# Mutating a minibinder against a Deinococcus nucleoside deaminase

The target is a nucleoside deaminase from Deinococcus.

Target sequence: AMGEALAQAHEAARAQEVPVGAVVLGPAGQVVGRGRNTSREHGDMTRHAELAALRDAARTLDTPYLSGCTLVVTLEPCPMCLGAALEARIGHVVYGAANPKAGALGGVTDLLAAHWGHTPTVTGGVRAHEAARLLKDVFGRLREDRHQDDR

Starting binder sequence: MEIVAAYLYVKQSNGWFDRILSAKTEVKDNIIYAYLKKGFKITDKLYFFLRYKSGDVEYVPILSVSNVKIIRQ

Co-folded model of the target and the binder:
Amino acid sequence: AMGEALAQAHEAARAQEVPVGAVVLGPAGQVVGRGRNTSREHGDMTRHAELAALRDAARTLDTPYLSGCTLVVTLEPCPMCLGAALEARIGHVVYGAANPKAGALGGVTDLLAAHWGHTPTVTGGVRAHEAARLLKDVFGRLREDRHQDDR
Amino acid sequence: MEIVAAYLYVKQSNGWFDRILSAKTEVKDNIIYAYLKKGFKITDKLYFFLRYKSGDVEYVPILSVSNVKIIRQ
């Protein structure tokens, strides 16, 4: 499943976006939602991979409640996205690389320290080197392209 | 490096880290206080996800951290 989230991240990279991808798995392990970062495309910094995948899953399953579903994301989710996952009743969160700049599962804060009435399981470090390498490669290219475009 | 937060994980054989949400932790004066249930076994697979004052984060084996206090509840 992380492979499918990474495929979404590669699509984001090709679209000159932050290369983060996500999928939502249904209770039987099937992919029911996909998403990638589209913040630049929409001019909207809330357009994160996780939100897109959650919306797609809710549409696919025709329900706002994703109980028993798993959110798989290439980068530790930020507070906005983890909050959305909690609101949707996601049962399991699986992430790749740690996000020291904005992660809500320990990176900058731990949103699960508060009592929410619903608490997902958390697995991290899943294919983290692949996710981190993609981030490093794309951020390197984006800096180079921005400098070249400014000339 | 000054530790400002710690979170408990177990490292699986495949290298993935599963969060131990039932274990509360707090950091005070650069000492990690880990509140564990009675009977919880501390092994070489138990890790902290550490956040430093610098903003850096890493997974570190609990047995390699010297400034830890275990409190059984």

All structures here are computed, so every effect on binding is a prediction rather than a measurement.

## The paired strands

Binder R19 forms a salt bridge with target D110, lies against target V122 and shares a backbone hydrogen bond with it. What does R19→Q do to the starting design, our first parent?

Prediction: It is expected to hurt badly, and the variant cannot be placed reliably on the target. Glutamine is shorter and uncharged, so losing the salt bridge is a likely cause. The parent stays.

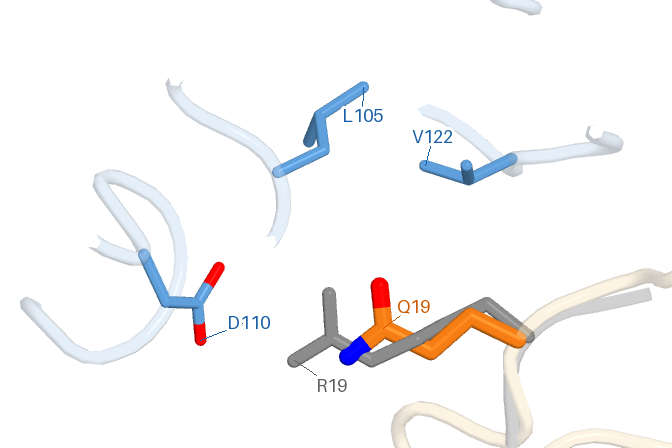
R19→Q overlaid on the parent's pose, with the old side chain gray, the new one orange and target L105, D110 and V122 blue. Dashes in these pictures mark polar contacts in a single prediction; the text counts only contacts that most of the models share.

Binder F17 makes a backbone hydrogen bond with target G124. How does the larger ring of F17→W fare?

Prediction: The mutation is predicted to be damaging and is dropped. The binding geometry becomes uncertain. Tryptophan offers the same backbone groups, so its bulk may be the difficulty.

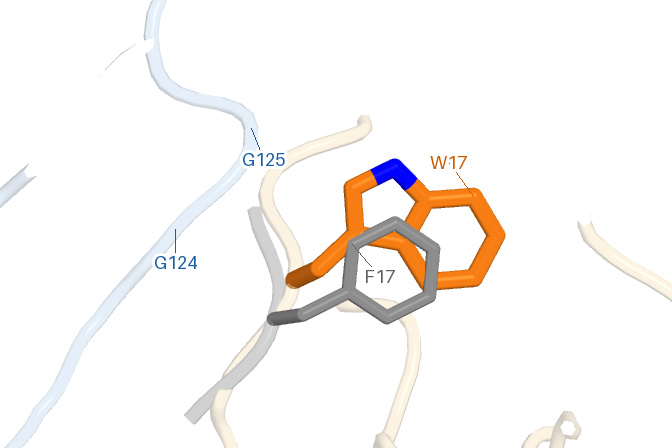
F17→W beside target G124 and G125.

What if R19→G removes the binder side chain that meets target D110 and V122?

Prediction: This is predicted to destabilize the complex greatly, so R19 remains. No dependable arrangement emerges. Glycine gives up both charge and packing, and its flexibility may also loosen the strand.

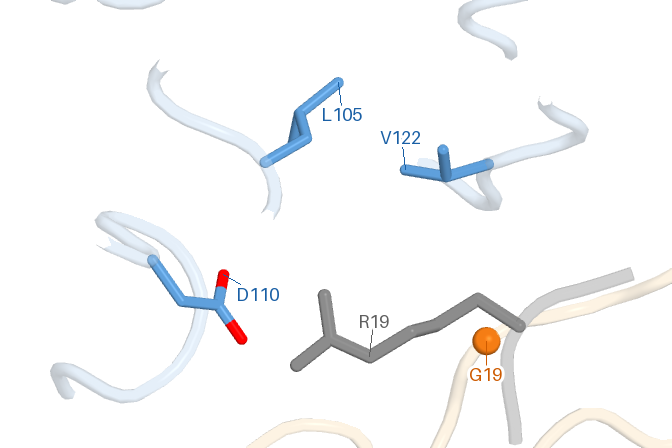
R19→G near target L105, D110 and V122.

## The target loop around G106

Binder D18 hydrogen-bonds to target T123, while binder R51 hydrogen-bonds to the backbone of target G106 and rests on V108. What follows from D18→Q with R51→H?

Prediction: The pair is expected to hurt severely and is discarded. Its contacts are unresolved. Histidine may be too short to reach the loop, though either mutation could be responsible.

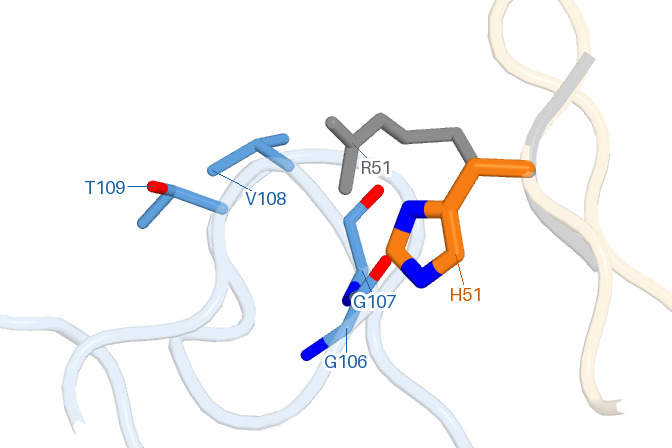
R51→H overlaid on the parent's pose, near target G106, G107, V108 and T109.

Binder Y7 lies against target G106 and D110, and binder F49 against target A98 and G106. How do Y7→R and F49→S fare together?

Prediction: They are predicted to be highly damaging, and both rings stay. The variant has no clear placement. Glycine leaves the target backbone accessible to flat rings, a fit these polar replacements probably lose.

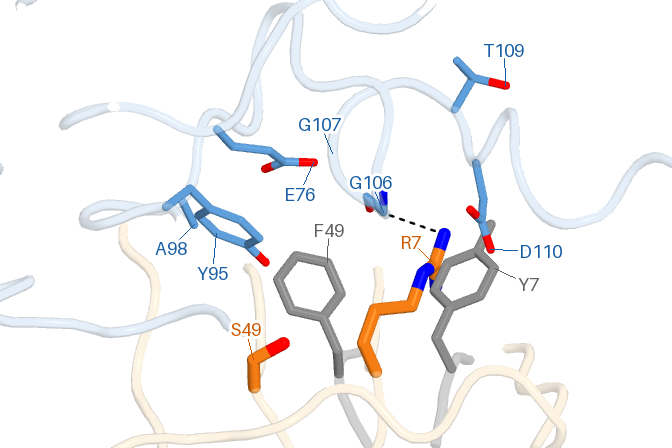
Y7→R and F49→S with target A98, G106, G107 and D110 among their neighbors.

Suppose Y7→R and R19→Y exchange the binder's tyrosine, at target G106 and D110, with its arginine, at target D110 and V122. What happens?

Prediction: The exchange is predicted to destabilize the complex sharply and is not kept. No trustworthy contacts emerge. The ring and the charge apparently need particular positions, even though both neighbor D110.

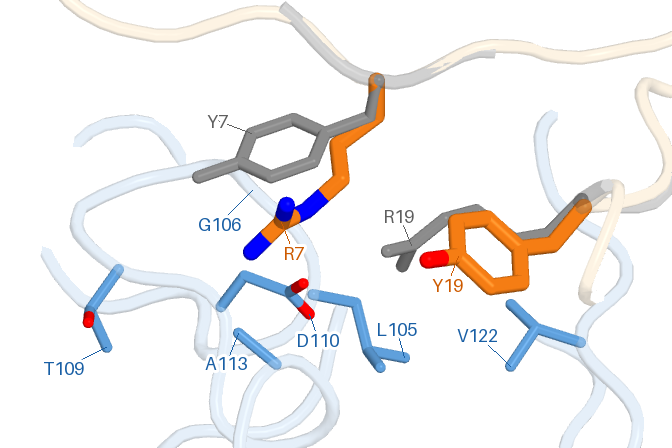
Y7→R and R19→Y overlaid on the parent's pose, near target G106, D110 and V122.

## Target Y95 and the neighboring surface

Binder Y59 hydrogen-bonds to target Y95. What comes of Y59→W, which trades the phenol for an indole?

Prediction: It is expected to help, and this variant becomes the parent. W59 settles against target Y95 and G124. Its broader ring probably buries enough surface to outweigh the lost hydrogen bond.

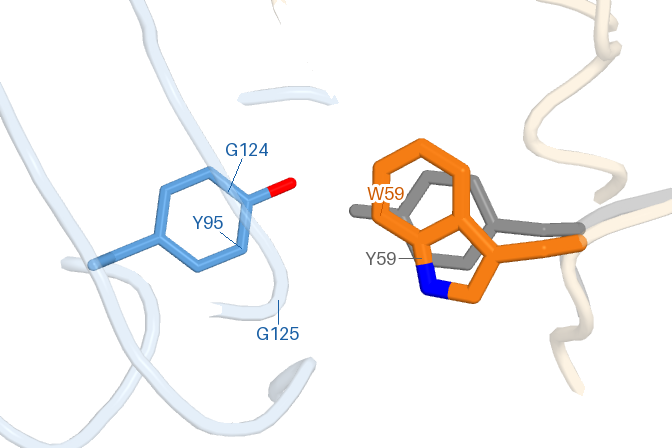
Y59→W beside target Y95, G124 and G125.

Binder R51 reaches the backbone of target G106 and leans on V108. What is the effect of R51→M alone?

Prediction: Methionine is predicted to be very damaging, so R51 is retained. The binder's position becomes uncertain. Methionine is long and flexible but its side chain donates no hydrogen bond, suggesting that arginine's polar tip matters here.

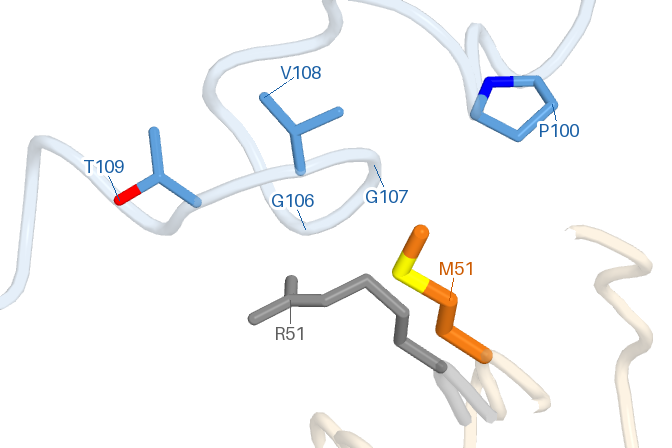
R51→M near target P100, G106 and V108.

Binder F17 pairs with target G124, binder L21 touches target L112, and binder F49 covers target A98, G106 and G107. How does the combination F17→V, L21→F and F49→M perform?

Prediction: It is expected to hurt greatly and is set aside. No reliable complex is modeled. All three replacements are hydrophobic, so shape probably matters at one or more of these sites.

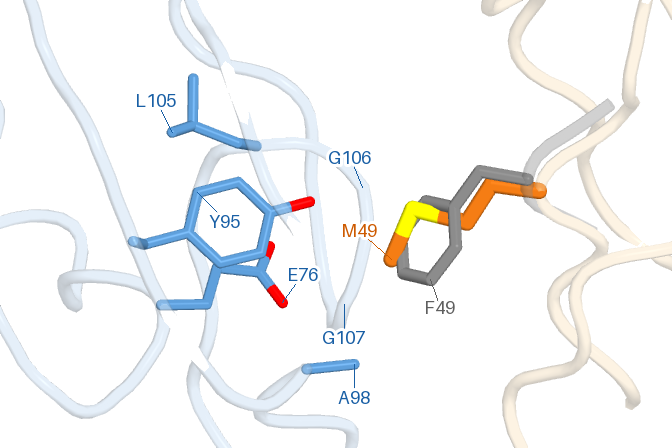
F49→M near target Y95, A98, G106 and G107.

With W59 in place, binder R19 still meets target D110 and V122. What does R19→Q do in this background?

Prediction: Again it is predicted to destabilize the complex strongly, leaving the contacts undefined. Packing at W59 apparently cannot make up for the arginine, which stays.

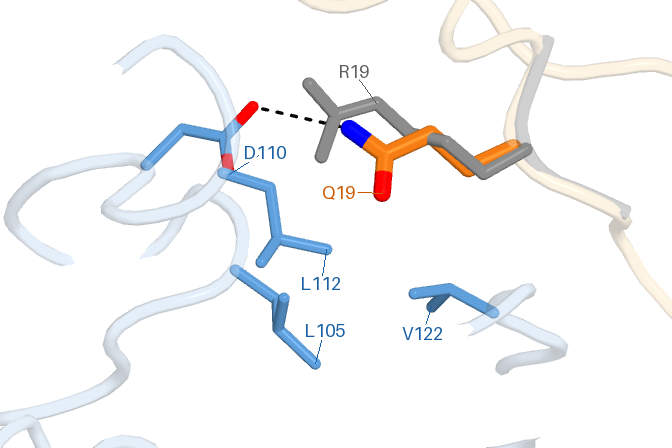
R19→Q near target L105, D110, L112 and V122.

Y7→K puts a positive charge where the binder's ring meets target G106 and D110, while R19→H replaces the salt-bridge partner of D110. What is the result?

Prediction: Together they are predicted to be severely damaging, and the parent stands. The binding mode is unclear. Histidine is short and mostly neutral, and a lysine elsewhere seems unable to compensate, though losing Y7 may also contribute.

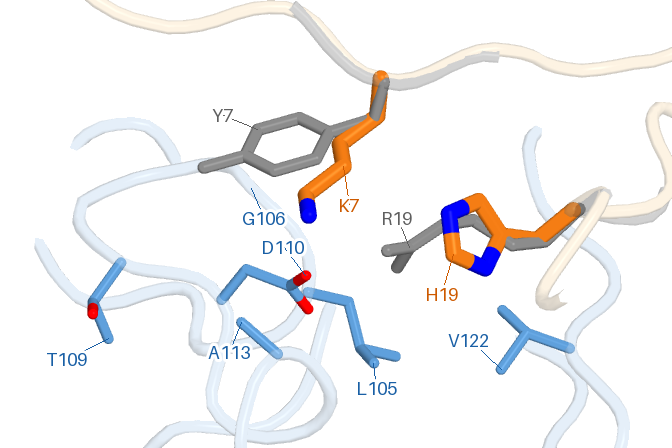
Y7→K and R19→H overlaid on the parent's pose, near target G106, D110 and V122.

Binder F49 spans target A98, G106 and G107. What about F49→T, which introduces a residue common in strands?

Prediction: This mutation is expected to hurt a great deal and is rejected. The variant finds no convincing fit. Threonine suits a strand, but it is probably too small and polar to cover this patch.

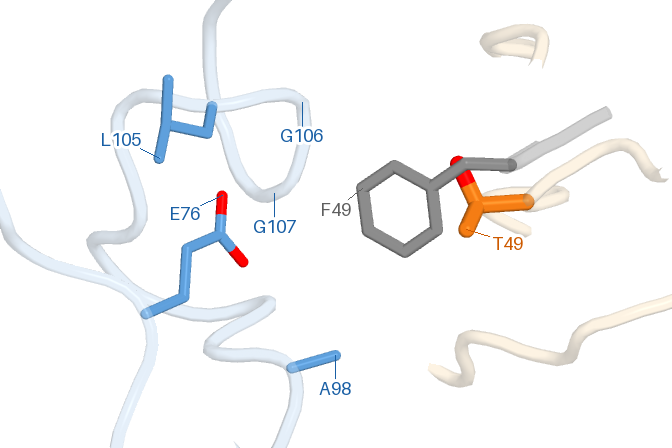
F49→T near target A98, G106 and G107.

## Binder loops and the interface rim

Binder D44 sits in a loop and has no lasting contact with the target. What does D44→P do?

Prediction: Proline is predicted to be advantageous and joins the parent. P44 makes no consistent contact either, so contacts do not explain the gain. It might stiffen the loop in a useful shape.

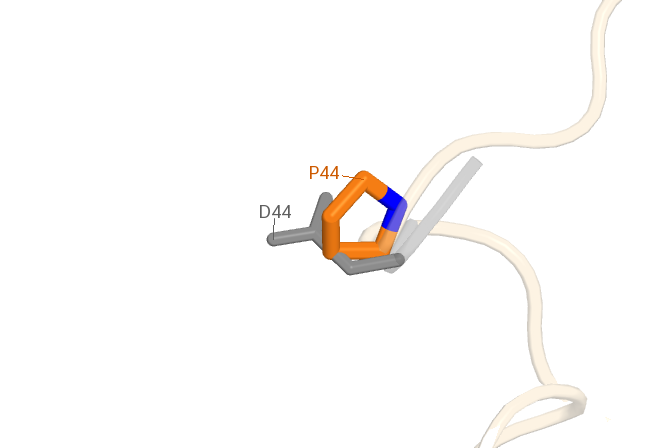
D44→P, with no target residue close enough to be drawn.

Binder D18 hydrogen-bonds to target T123, and in this parent binder L21 only grazes target L112, T119, P120 and T121. How do D18→V and L21→K fare?

Prediction: The pair is expected to hurt and is not carried forward. K21 hydrogen-bonds to both the backbone and side chain of target T119 and lies against T119 and T121, while V18 only brushes target V122 and T123. The new bonds may not repay the loss of the T123 bond or of the hydrophobic leucine.

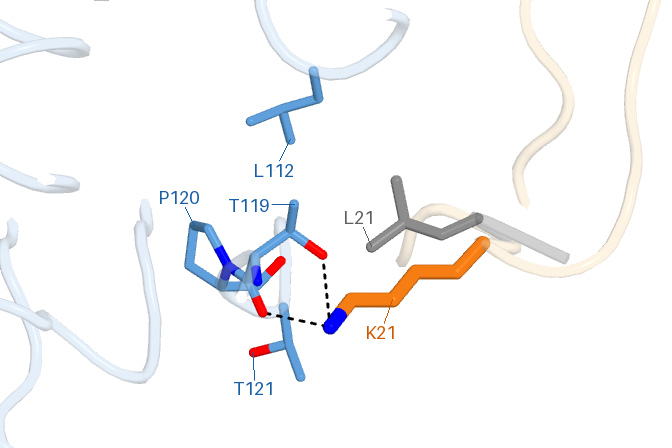
L21→K near target L112, T119, P120 and T121.

Binder Q12 has no persistent target contact, while binder W16 rests on target V126. What happens with Q12→R and W16→A?

Prediction: They are predicted to stabilize the complex, giving a new parent. R12 lightly touches target T123, A16 skims target T123 through V126, and binder W59 regains packing against target G124. Removing a bulky ring may let the strands sit closer, but neither mutation is tested alone.

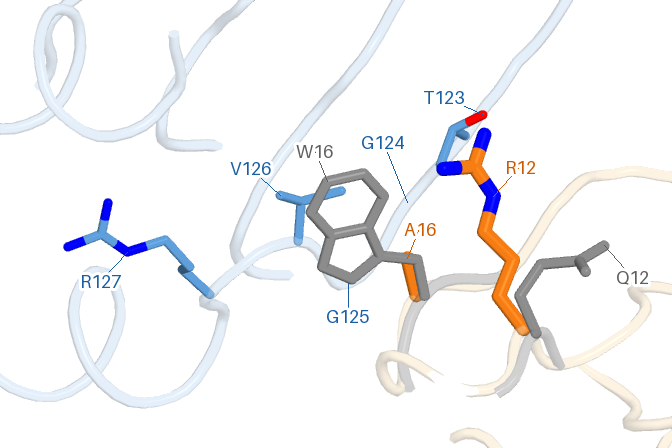
W16→A and Q12→R beside target T123 through R127.

Consider D18→N at the binder's hydrogen bond to target T123, L21→K at its light contact with target L112 and T119 through T121, and I32→V at a strand position without steady target contact. What is their joint effect?

Prediction: This variant is predicted to be damaging and is dropped. N18 keeps the T123 bond, K21 again bonds to target T119, and V32 gains no contact. Both variants with K21 also remove the charge of D18, so either change could underlie the losses, and V32 may contribute here.

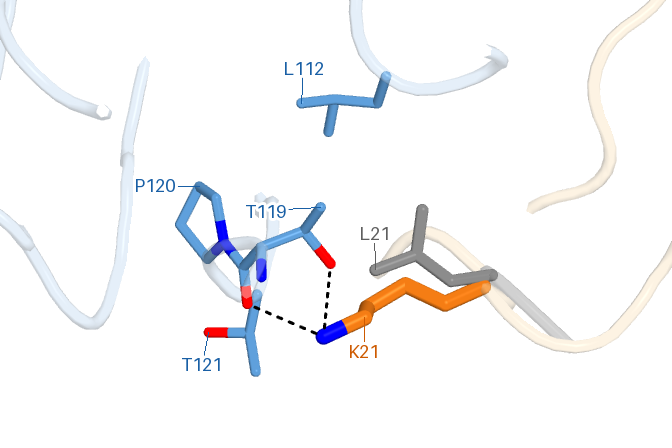
L21→K in this variant, beside target L112, T119, P120 and T121.

## Across the binder's sheet

Binder Y9 hydrogen-bonds to target Y95, whereas binder A34 and F48 occupy strands without regularly touching the target. What do Y9→H, A34→L and F48→Y do together?

Prediction: The combination is expected to help, and all three enter the parent. The Y95 bond disappears and none of the new residues holds a target contact, leaving the gain unexplained at the interface. Better packing within the binder is one possibility.

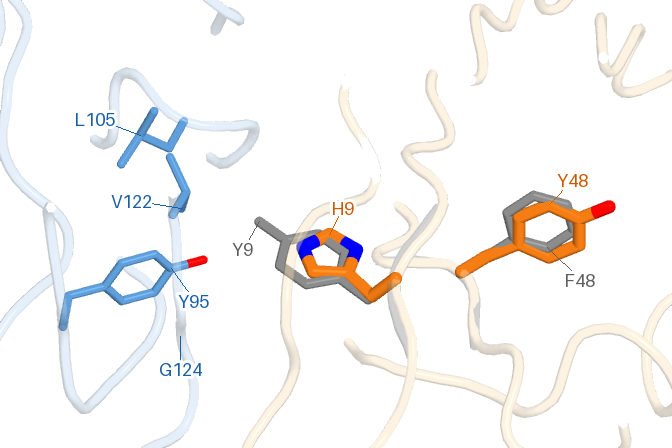
Y9→H and F48→Y with target Y95, L105, V122 and G124.

Binder A16 now sits against target V126, binder F17 pairs with target G124, and binder F49 covers target A98, G106 and G107. What follows from A16→G, F17→Y and F49→L?

Prediction: These mutations are predicted to destabilize the complex, so the parent is kept. Y17 preserves the backbone bond, but G16 only skims target G124 through V126, and L49 retains packing with target G106 alone. Reduced coverage at positions 16 and 49 is a plausible cause, though the effects cannot be separated.

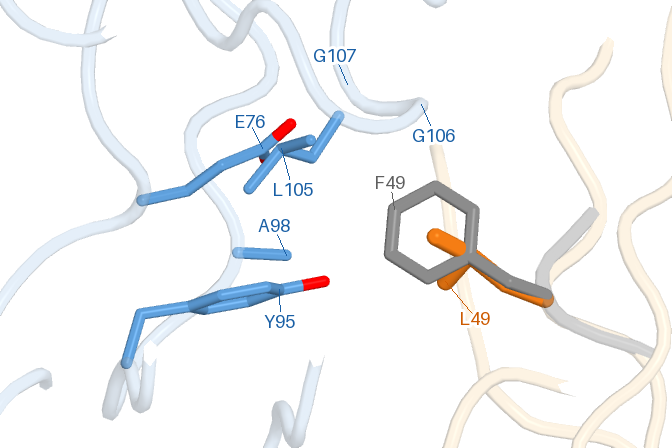
F49→L near target Y95, A98, G106 and G107.

## What this target wants

The best design overall carries Y9→H, Q12→R, W16→A, A34→L, D44→P, F48→Y and Y59→W. Together they are predicted to stabilize the complex greatly relative to the start, and the interface is modeled with confidence.

Final binder sequence: MEIVAAYLHVKRSNGAFDRILSAKTEVKDNIIYLYLKKGFKITPKLYYFLRYKSGDVEWVPILSVSNVKIIRQ

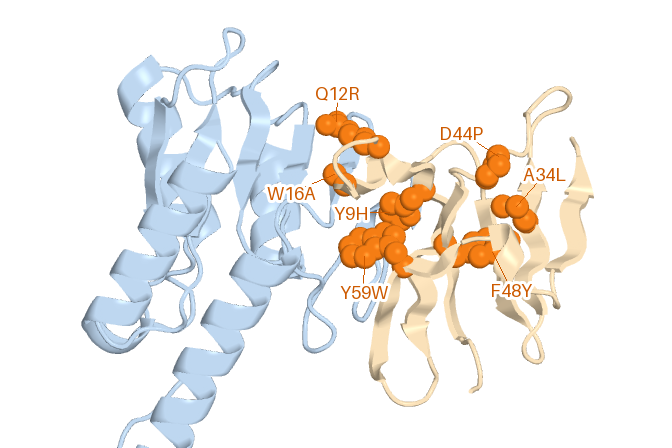
The final complex, with the target pale blue, the binder pale orange and side chains that differ from the start as orange spheres.

The predictions favor a binder strand that pairs through the backbones of F17 and R19 with target G124 and V122, with binder D18 bonding to target T123. They favor arginine at binder position 19 for the salt bridge to target D110, and at position 51 for reaching the backbone of target G106.

Around these polar anchors, the preferred side chains are broad aromatics: binder F49 over target A98, G106 and G107, and binder W59 against target Y95, A98, G124 and G125. Binder Y7 covers target G106 and D110, although it is never mutated alone. Smaller hydrophobic residues complete the modeled interface, with binder A16 at target V126, L21 at target L112, and V57 at target P100 and G107. Away from the contacts, proline is favored at binder position 44.

The predictions argue against replacing either anchoring arginine, shrinking F49, enlarging F17 to tryptophan, or combining lysine at position 21 with the loss of D18. They also caution against choosing mutations for hydrogen bonds alone, since the variants that add bonds to target T119 are expected to hurt, while trading a bond for broader packing at binder position 59 is expected to help.